A phenylalanine on one of the target's helices is the landmark of this site, with side chains from two nanobody loops gathered around it. The target is a DUF3368 domain-containing protein from Gammaproteobacteria.

Target sequence: MIVIADSSALVAIATYQGLDWLEHLFGRVLVPTAVYNEVCTQGKSQASQLKAYLEGRVRTVNLSAFGLQKTAGLGAGELEAIALYKLENAQLLLIDDQKAKKSAFANGLETLGSVGLLLLAKEEGLIQEVRSRLMLLEQSDIYLSSKLIEQILQAANE

Starting nanobody: QVQLVESGGALVQPGGSLRLSCAASGFTSILSVMRWYRQAPGKEREWVAGISLFEGFTKYEDSVKGRFTISRDDARNTVYLQMNSLKPEDTAVYYCAKGELRRLRPGDEYWGQGTQVTVSS

Computed backbone of the complex, before any changes:
């Protein structure tokens, strides 16, 4: 399985210490250059951990070849992630931005958010509780809506 | 294992309405996508609509936009297809399908048995 990851999802996954799960769950994770630059070279909170994780996982993609150059409301990382998904014939896009997720779904891409990944990790027996990982996110600068937290905890029976 | 059962197919007049149901049983993940397909006699099966169960995002094939609405009832583990302004070309066997996220491979979808919709001219 080939999975493409967006910046905010990667930072969240790194924050709750879930990067090691991605190989078990999916096997192959790739990012476009714009995502690498956003999380590794621009002083983001998880830059050191992500720089090590992303070694050998970065790919260049030309947005003009995919007709995505002027899509309003999406950042460069999101546009390149969607293009790389198509180029690699990927199976999943790890992405948290709701506008980007809705756009990706409308274009036939499969998506998963960083908080939804906690459900999958619990279902696979990688963690016992989703709640403990959500607390790591709440102690960070990452915003989680109370609706999303309740939805995930309810689905996890916690 | 997951089982899907469609219901609600019927004979209707052009311009009429139907609501199809797809009841799911067995283990299901909220991380799934549910889809409706249809197959007219002598034609290939075509995708009609989809809904992401976690986010609730919907997508429609162009010829049904504005006429069909996909929805869900999580309490009943059921997905619906509300079909309005039905046309003779909507005549087909309608199937629901479920894709599991962790097994995204060709042939990993679960399928129902289908329900017949006939729109008589």
């Amino acid at each position: 399985m080939i999975v493409i990851a967006d910046s905010s999802a990667l930072v969240a996954i790194a924050t709750y210490q879930g990067l090691d799960w991605l190989e078990h769950l999916f096997g192959r994770v790739l990012v476009p250059t714009a995502v690498y630059n956003e999380v590794c070279t621009q002083g983001k909170s998880q830059a050191s951990q992500l720089k090590a994780y992303l070694e050998g996982r970065v790919r260049t993609v030309n947005l003009s070849a995919f007709g995505l150059q002027k899509t309003a409301g999406l950042g460069a990382g999101e546009l390149e992630a969607i293009a790389l998904y198509k180029l690699e014939n990927a199976q999943l896009l790890l992405i948290d931005d709701q506008k980007a997720k809705k756009s990706a779904f409308a274009n036939g891409l499969e998506t998963l958010g960083s908080v939804g990944l906690l459900l999958l990790a619990k279902e696979e027996g990688l963690i016992q509780e989703v709640r403990s990982r959500l607390m790591l996110l709440e102690q960070s600068d990452i915003y989680l809506s109370s609706k999303l937290i309740e939805q995930i905890l309810q689905a996890a029976n916690e | 294992q997951v089982q899907l059962v469609e219901s609600g197919g019927a004979l209707v007049q052009p311009g009429g309405s139907l609501r199809l149901s797809c009841a799911a049983s067995g283990f299901t993940s909220i991380l799934s996508v549910m889809r409706w397909y249809r197959q007219a006699p002598g034609k290939e099966r075509e995708w009609v609509a989809g809904i992401s169960l976690f986010e609730g995002f919907t997508k429609y094939e162009d010829s049904v936009k504005g006429r069909f609405t996909i929805s869900r009832d999580d309490a009943r583990n059921t997905v619906y297809l509300q079909m309005n302004s039905l046309k003779p070309e909507d005549t087909a066997v309608y199937y629901c399908a479920k894709g599991e996220l962790r097994r995204l491979r060709p042939g990993d979808e679960y399928w129902g048995q289908g329900t017949q919709v006939t729109v008589s001219s």

Numbering runs sequentially along each chain, with no antibody scheme applied. That phenylalanine, Phe105, meets binder Val33, Ser52, Phe57 and Lys59. Each candidate is compared with the reference, the best design so far. All structures and binding effects are computed, and none has been checked by experiment.

## Candidate 1: Pro106

P106T, in CDR3, comes out ahead in the prediction and becomes the reference. Proline has no lasting contact, whereas threonine rests against target Met1 and Gln91, which may explain the gain. Binder Leu101 also replaces Arg102 against target Leu120.

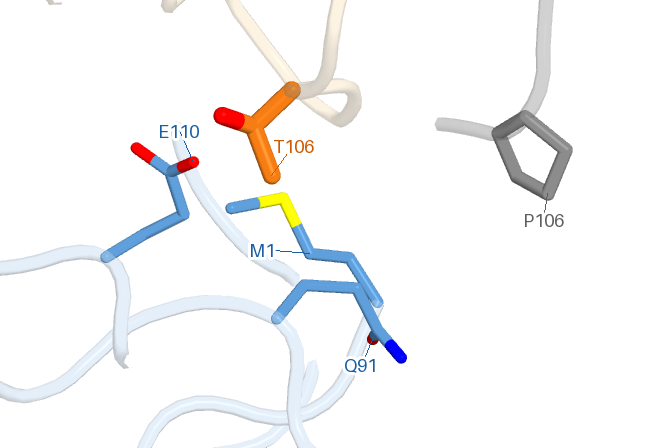
P106T near Met1, Gln91 and Glu110, with the old binder overlaid on the new pose, the old side chain gray, the new one orange and target residues blue. Only one of the repeated predictions is pictured each time, with dashes for its possible hydrogen bonds; a bond that most other predictions lack is treated as absent in the text.

## Candidate 2: Ser52

S52D, in CDR2, is predicted to be tolerated without benefit, so the reference stands. Aspartate lies against target Phe105 as serine does, and its charge finds no partner.

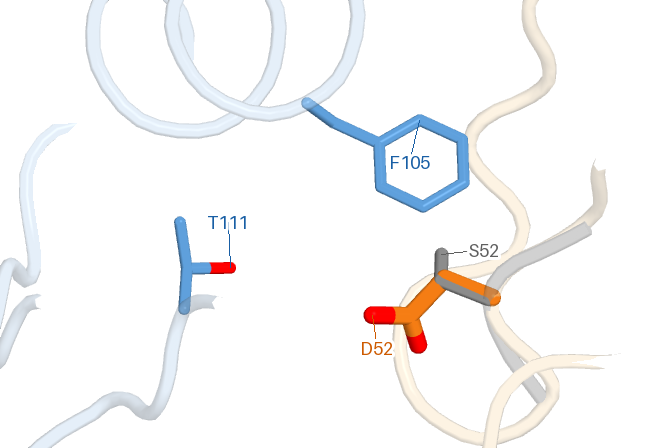
S52D beside target Phe105 and Thr111.

## Candidate 3: Thr106

With T106L, the nanobody is expected to be a weaker binder. Leucine keeps target Gln91 but loses Met1, suggesting that the smaller, polar threonine fits these loop residues better.

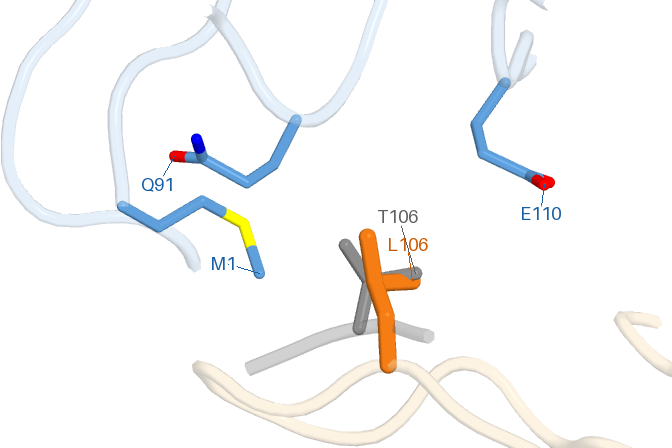
T106L near target Met1, Gln91 and Glu110.

## Candidate 4: Leu101

L101I, in CDR3, is predicted to be advantageous and is carried forward. Isoleucine stays on target Leu92 and Leu112 while giving up Leu120. Binder Arg103 gains hydrogen bonds to the side chain and backbone of target His24, and binder Thr106 bonds to the target's Gln91 backbone. Branching near the main chain may settle the loop in a shape that helps these neighbors.

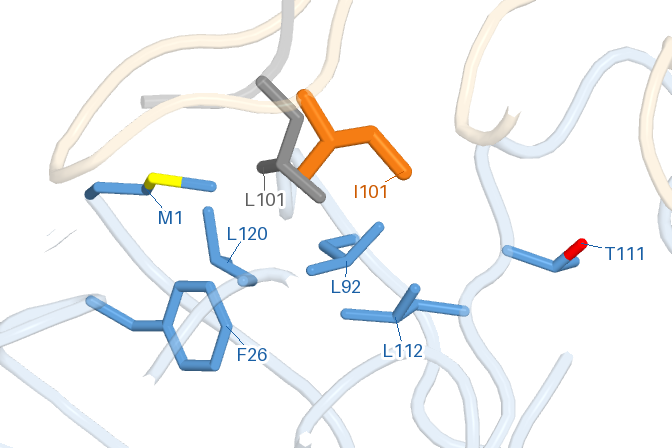
L101I among target Leu92, Leu112 and Leu120.

## Candidate 5: Glu55

E55R, in CDR2, comes out behind in the prediction. Glutamate forms a salt bridge with target Lys101, which arginine would probably repel. The nanobody adopts a different pose, with Arg55 against target Leu25 and hydrogen-bonded to the His24 backbone.

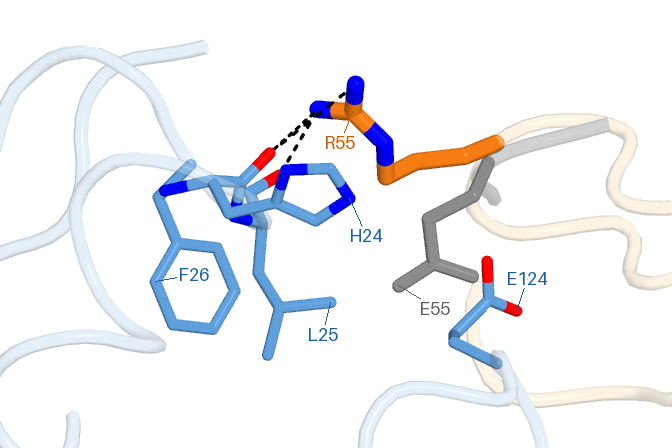
E55R with target His24 and Leu25, the old binder overlaid on the new pose.

## Candidate 6: Arg102

R102Y, in CDR3, is predicted to be severely damaging. Arginine only grazes target Leu25, Leu120 and Glu124, while tyrosine settles onto Leu120. Binder Lys59 gains target Gly108, but binder Leu31 and Ile101 both leave target Leu112, and binder Arg103 loses its bond to the His24 backbone. Accommodating the ring may disturb the surrounding interface.

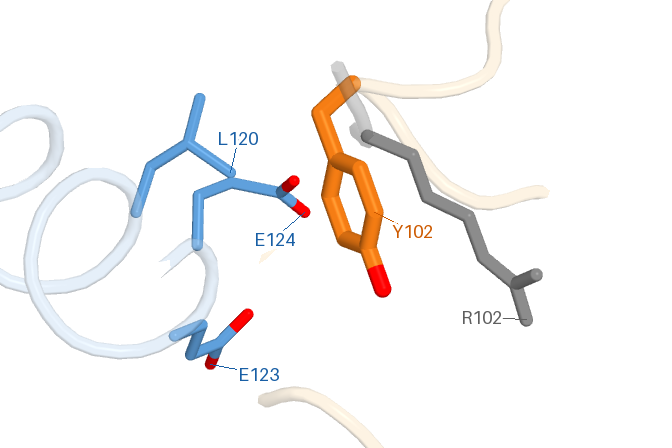
R102Y near target Leu120, Glu123 and Glu124.

## Candidate 7: Phe57

The CDR2 edit F57E is expected to give a weaker binder. Glutamate touches the same target residues, Lys101, Lys102 and Phe105, without a salt bridge to either lysine. Binder Leu31 loses target Leu112, and added contacts from binder Phe54 and Glu55 apparently do not compensate.

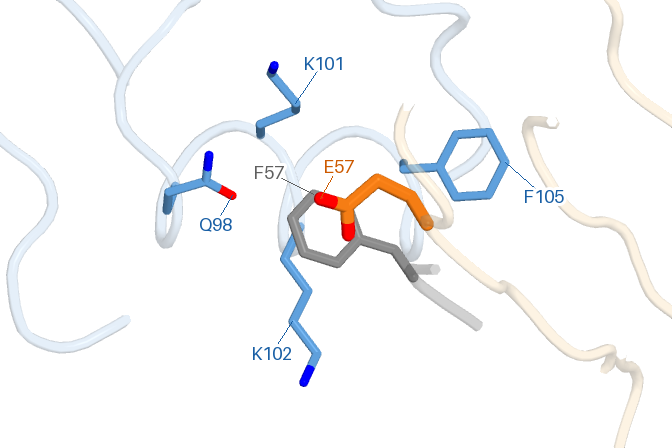
F57E beside target Lys101, Lys102 and Phe105.

## Candidate 8: Phe57

F57T comes out level in the prediction and is not kept. Threonine retains target Lys102 and trades Lys101 and Phe105 for a hydrogen bond to Gln98. Binder Val33 and Ser52 also leave Phe105, and Leu31 leaves target Leu112. New packing by binder Trp47 and Phe54 may offset these losses.

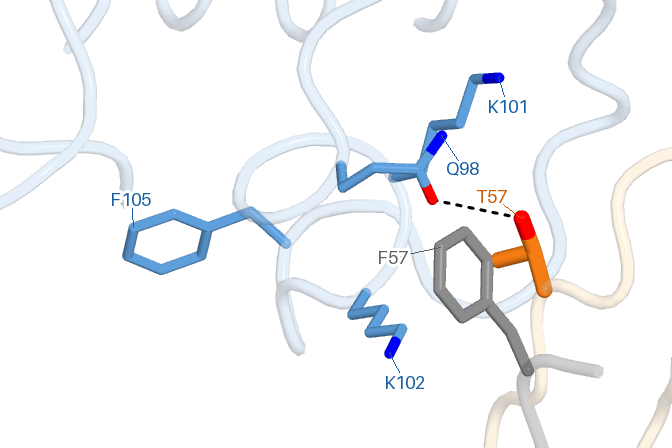
F57T with target Gln98, Lys102 and Phe105.

## Candidate 9: Phe57

F57Q falls far behind in the prediction. Glutamine also bonds to target Gln98 and keeps Lys102 and Phe105, but binder Lys59 and Thr106 lose their hydrogen bonds to the target backbone at Ala106 and Gln91. Since threonine is tolerated, those losses may matter more than the missing ring.

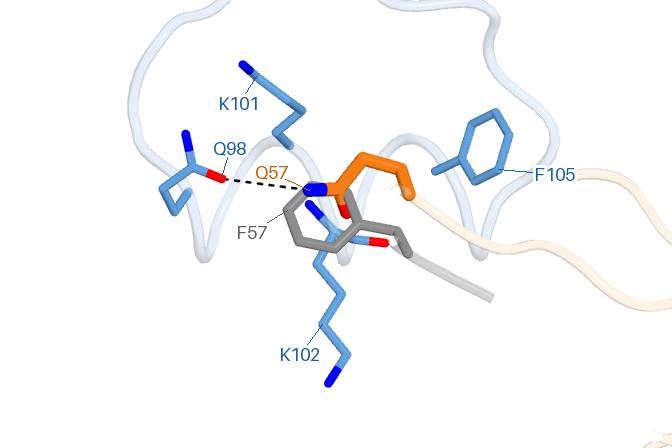
F57Q near target Gln98, Lys102 and Phe105.

## Candidate 10: Glu55

The E55V candidate is expected to be a much weaker binder. Valine cannot form the salt bridge to target Lys101, and the pose changes again, placing it against target Glu124. The charge pair plausibly helps orient the nanobody.

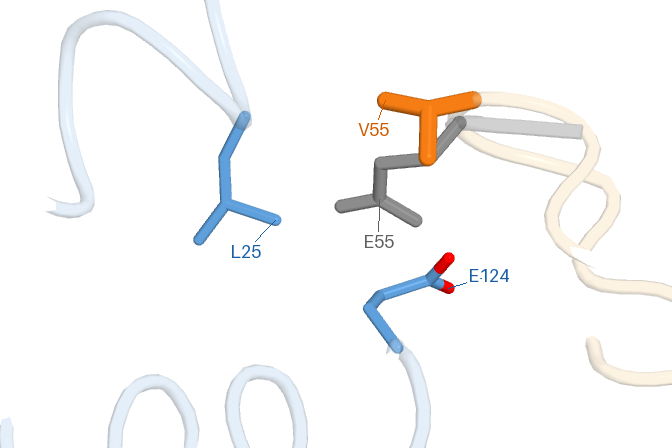
E55V with target Leu25 and Glu124, the old binder overlaid on the new pose.

## Candidate 11: Ile51

I51Y, in CDR2, is predicted to be tolerated, leaving the reference unchanged. Both side chains merely brush target Phe105, so the larger one seems to have little to offer.

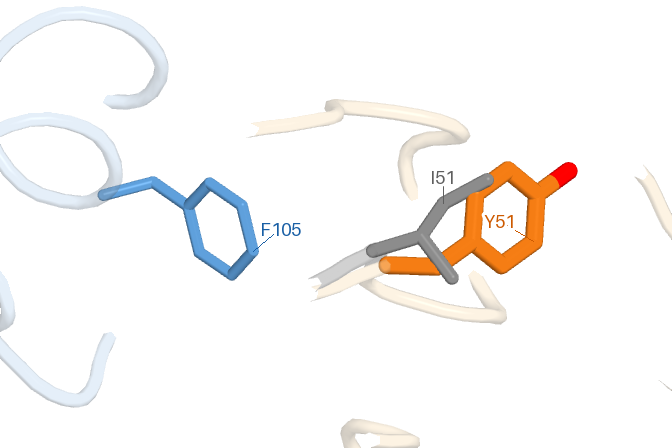
I51Y near target Phe105.

## Candidate 12: Ser52

S52Y leaves predicted binding about the same and is not adopted. Serine sits against target Phe105, whereas tyrosine only skims Phe105, Thr111 and Leu112. Binder Thr106 gains target Met1, while binder Leu31 loses Leu112 and Lys59 loses its bond to the target backbone.

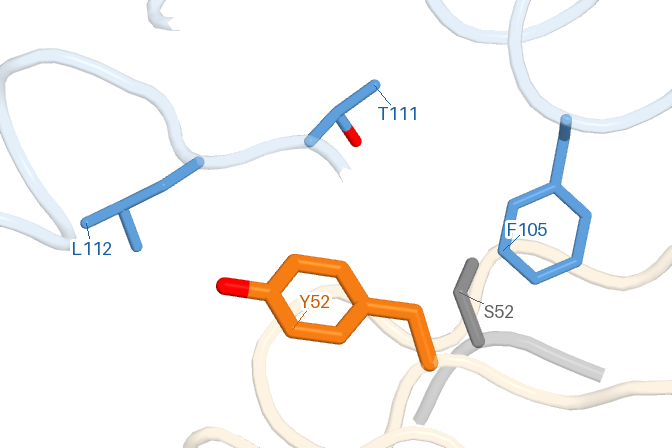
S52Y beside target Phe105, Thr111 and Leu112.

## Candidate 13: Glu55

E55G is predicted to be highly damaging. Glycine loses target Lys101 and finds no stable substitute. Binder Leu31 also leaves target Leu112 and Gly116, and binder Phe54 leaves Leu148, although CDR3 gains contacts. Every replacement tried here removes the salt bridge, making that the likely common cost.

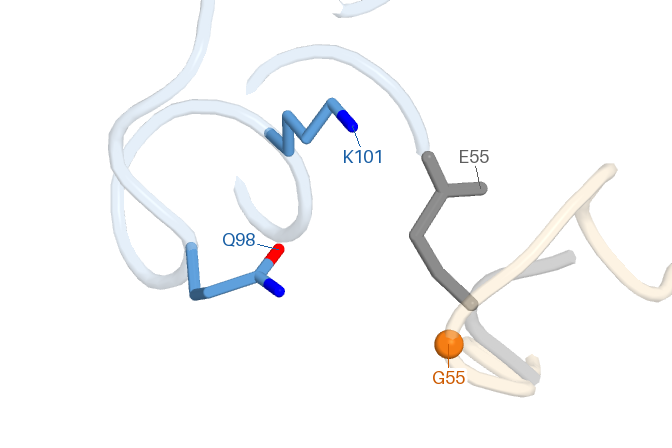
E55G near target Gln98 and Lys101.

## Candidate 14: Leu104

L104D, in CDR3, trails the reference in the prediction. The main-chain hydrogen bond with target Leu25 survives, but packing against Leu25 and Phe26 disappears. A short, charged side chain is probably a poor match for this hydrophobic patch.

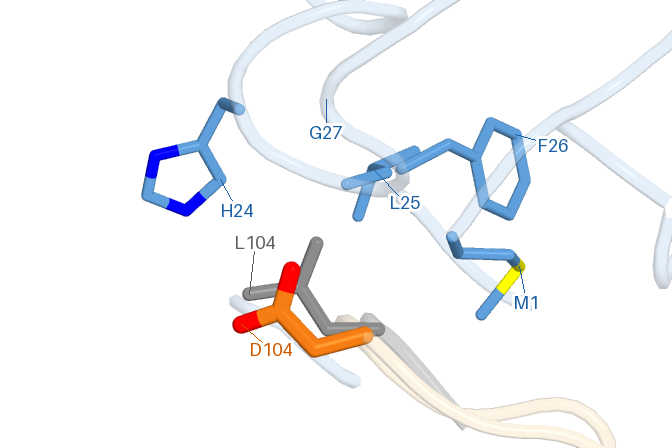
L104D beside target Leu25 and Phe26.

## Candidate 15: Ser52

S52D, now on a reference containing Ile101, is expected to give a stronger binder and is retained. Aspartate still lies against target Phe105, and binder Glu55 gains a hydrogen bond to target Gln98. The benefit may be indirect and depend on the background, though the contacts do not show why it is absent in candidate 2.

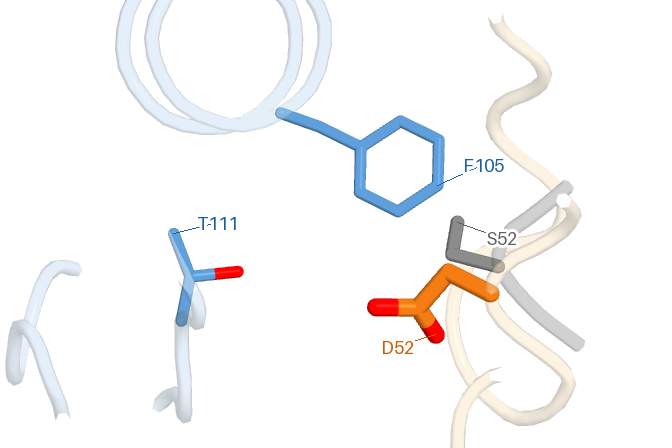
S52D with target Phe105 and Thr111.

## Candidate 16: Val33

V33H, in CDR1, is predicted to be damaging. Histidine exchanges valine's contact with target Phe105 for a hydrogen bond to Glu110, which appears to be worth less than the nonpolar fit.

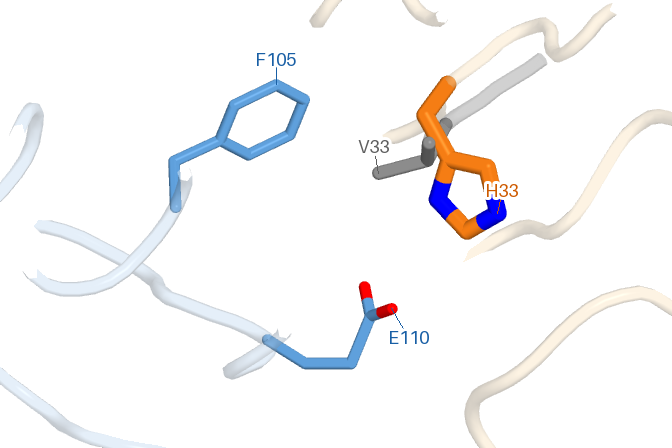
V33H near target Phe105 and Glu110.

## Candidate 17: Leu104

L104F comes out even in the prediction, so leucine stays. Phenylalanine preserves the main-chain bond and the packing on target Leu25 and Phe26, and also reaches His24 and Gly27. Binder Phe57 gains target Gln98, but binder Arg103 loses its bond to the His24 side chain, perhaps cancelling the gains.

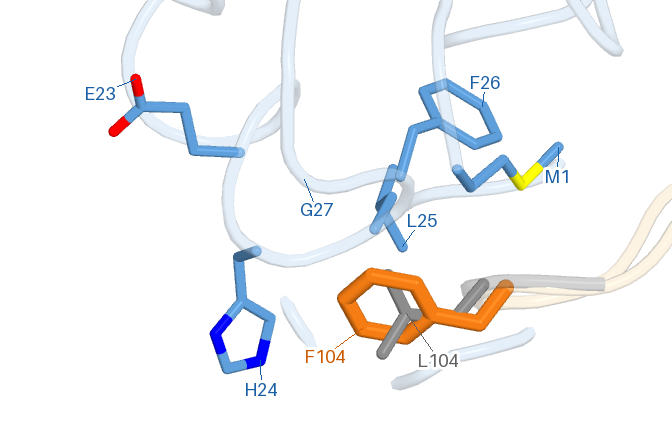
L104F among target His24, Leu25, Phe26 and Gly27.

## Candidate 18: Val33

A weaker binder is expected from V33M. Methionine keeps target Phe105 and adds Glu110, yet binder Ser29, Leu31 and Arg103 lose interactions with target Glu123, Leu112 and Glu124, respectively. The longer side chain may push its surroundings out of place.

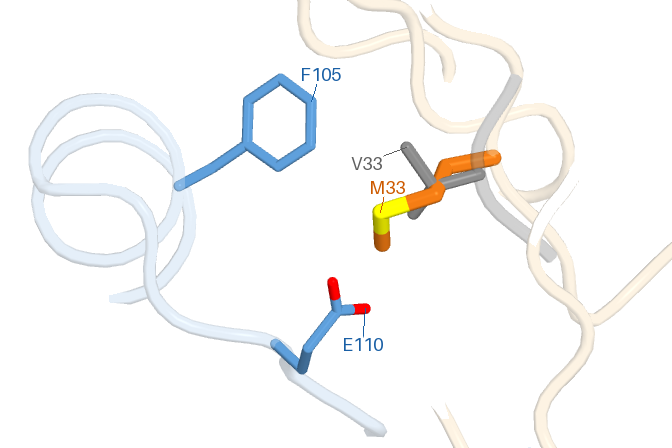
V33M beside target Phe105 and Glu110.

## What the target favors

The best design is candidate 15, combining P106T, L101I and S52D. It comes out far ahead of the start in the prediction, with moderate confidence in its modeled interface.

Final sequence: QVQLVESGGALVQPGGSLRLSCAASGFTSILSVMRWYRQAPGKEREWVAGIDLFEGFTKYEDSVKGRFTISRDDARNTVYLQMNSLKPEDTAVYYCAKGEIRRLRTGDEYWGQGTQVTVSS

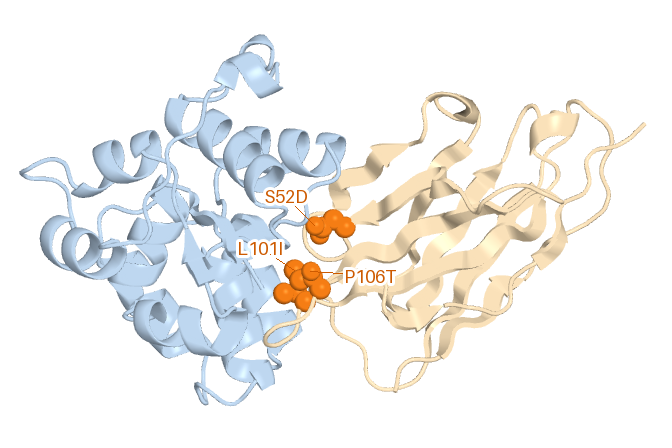
The final complex, with the target pale blue, the binder pale orange and side chains that differ from the start as orange spheres.

Around target Phe105, the predictions favor a compact valine at binder position 33 and, alongside Ile101, aspartate at 52. They favor glutamate at 55 to pair with target Lys101, and phenylalanine at 57, with threonine tolerated.

In CDR3, they favor isoleucine at 101 against target Leu92 and Leu112, leucine or phenylalanine at 104 against target Leu25 and Phe26, and threonine at 106 beside target Met1 and Gln91. Binder Leu31 and Phe54 supply further hydrophobic packing, and Ser29, Arg35, Lys59 and Arg103 supply polar links, though no edit tests these positions.

The predictions argue against replacing binder Glu55, and against histidine or methionine at 33, glutamate or glutamine at 57, tyrosine at 102, aspartate at 104 and leucine at 106. They give little reward for a new local contact when packing or hydrogen bonds elsewhere are lost with it.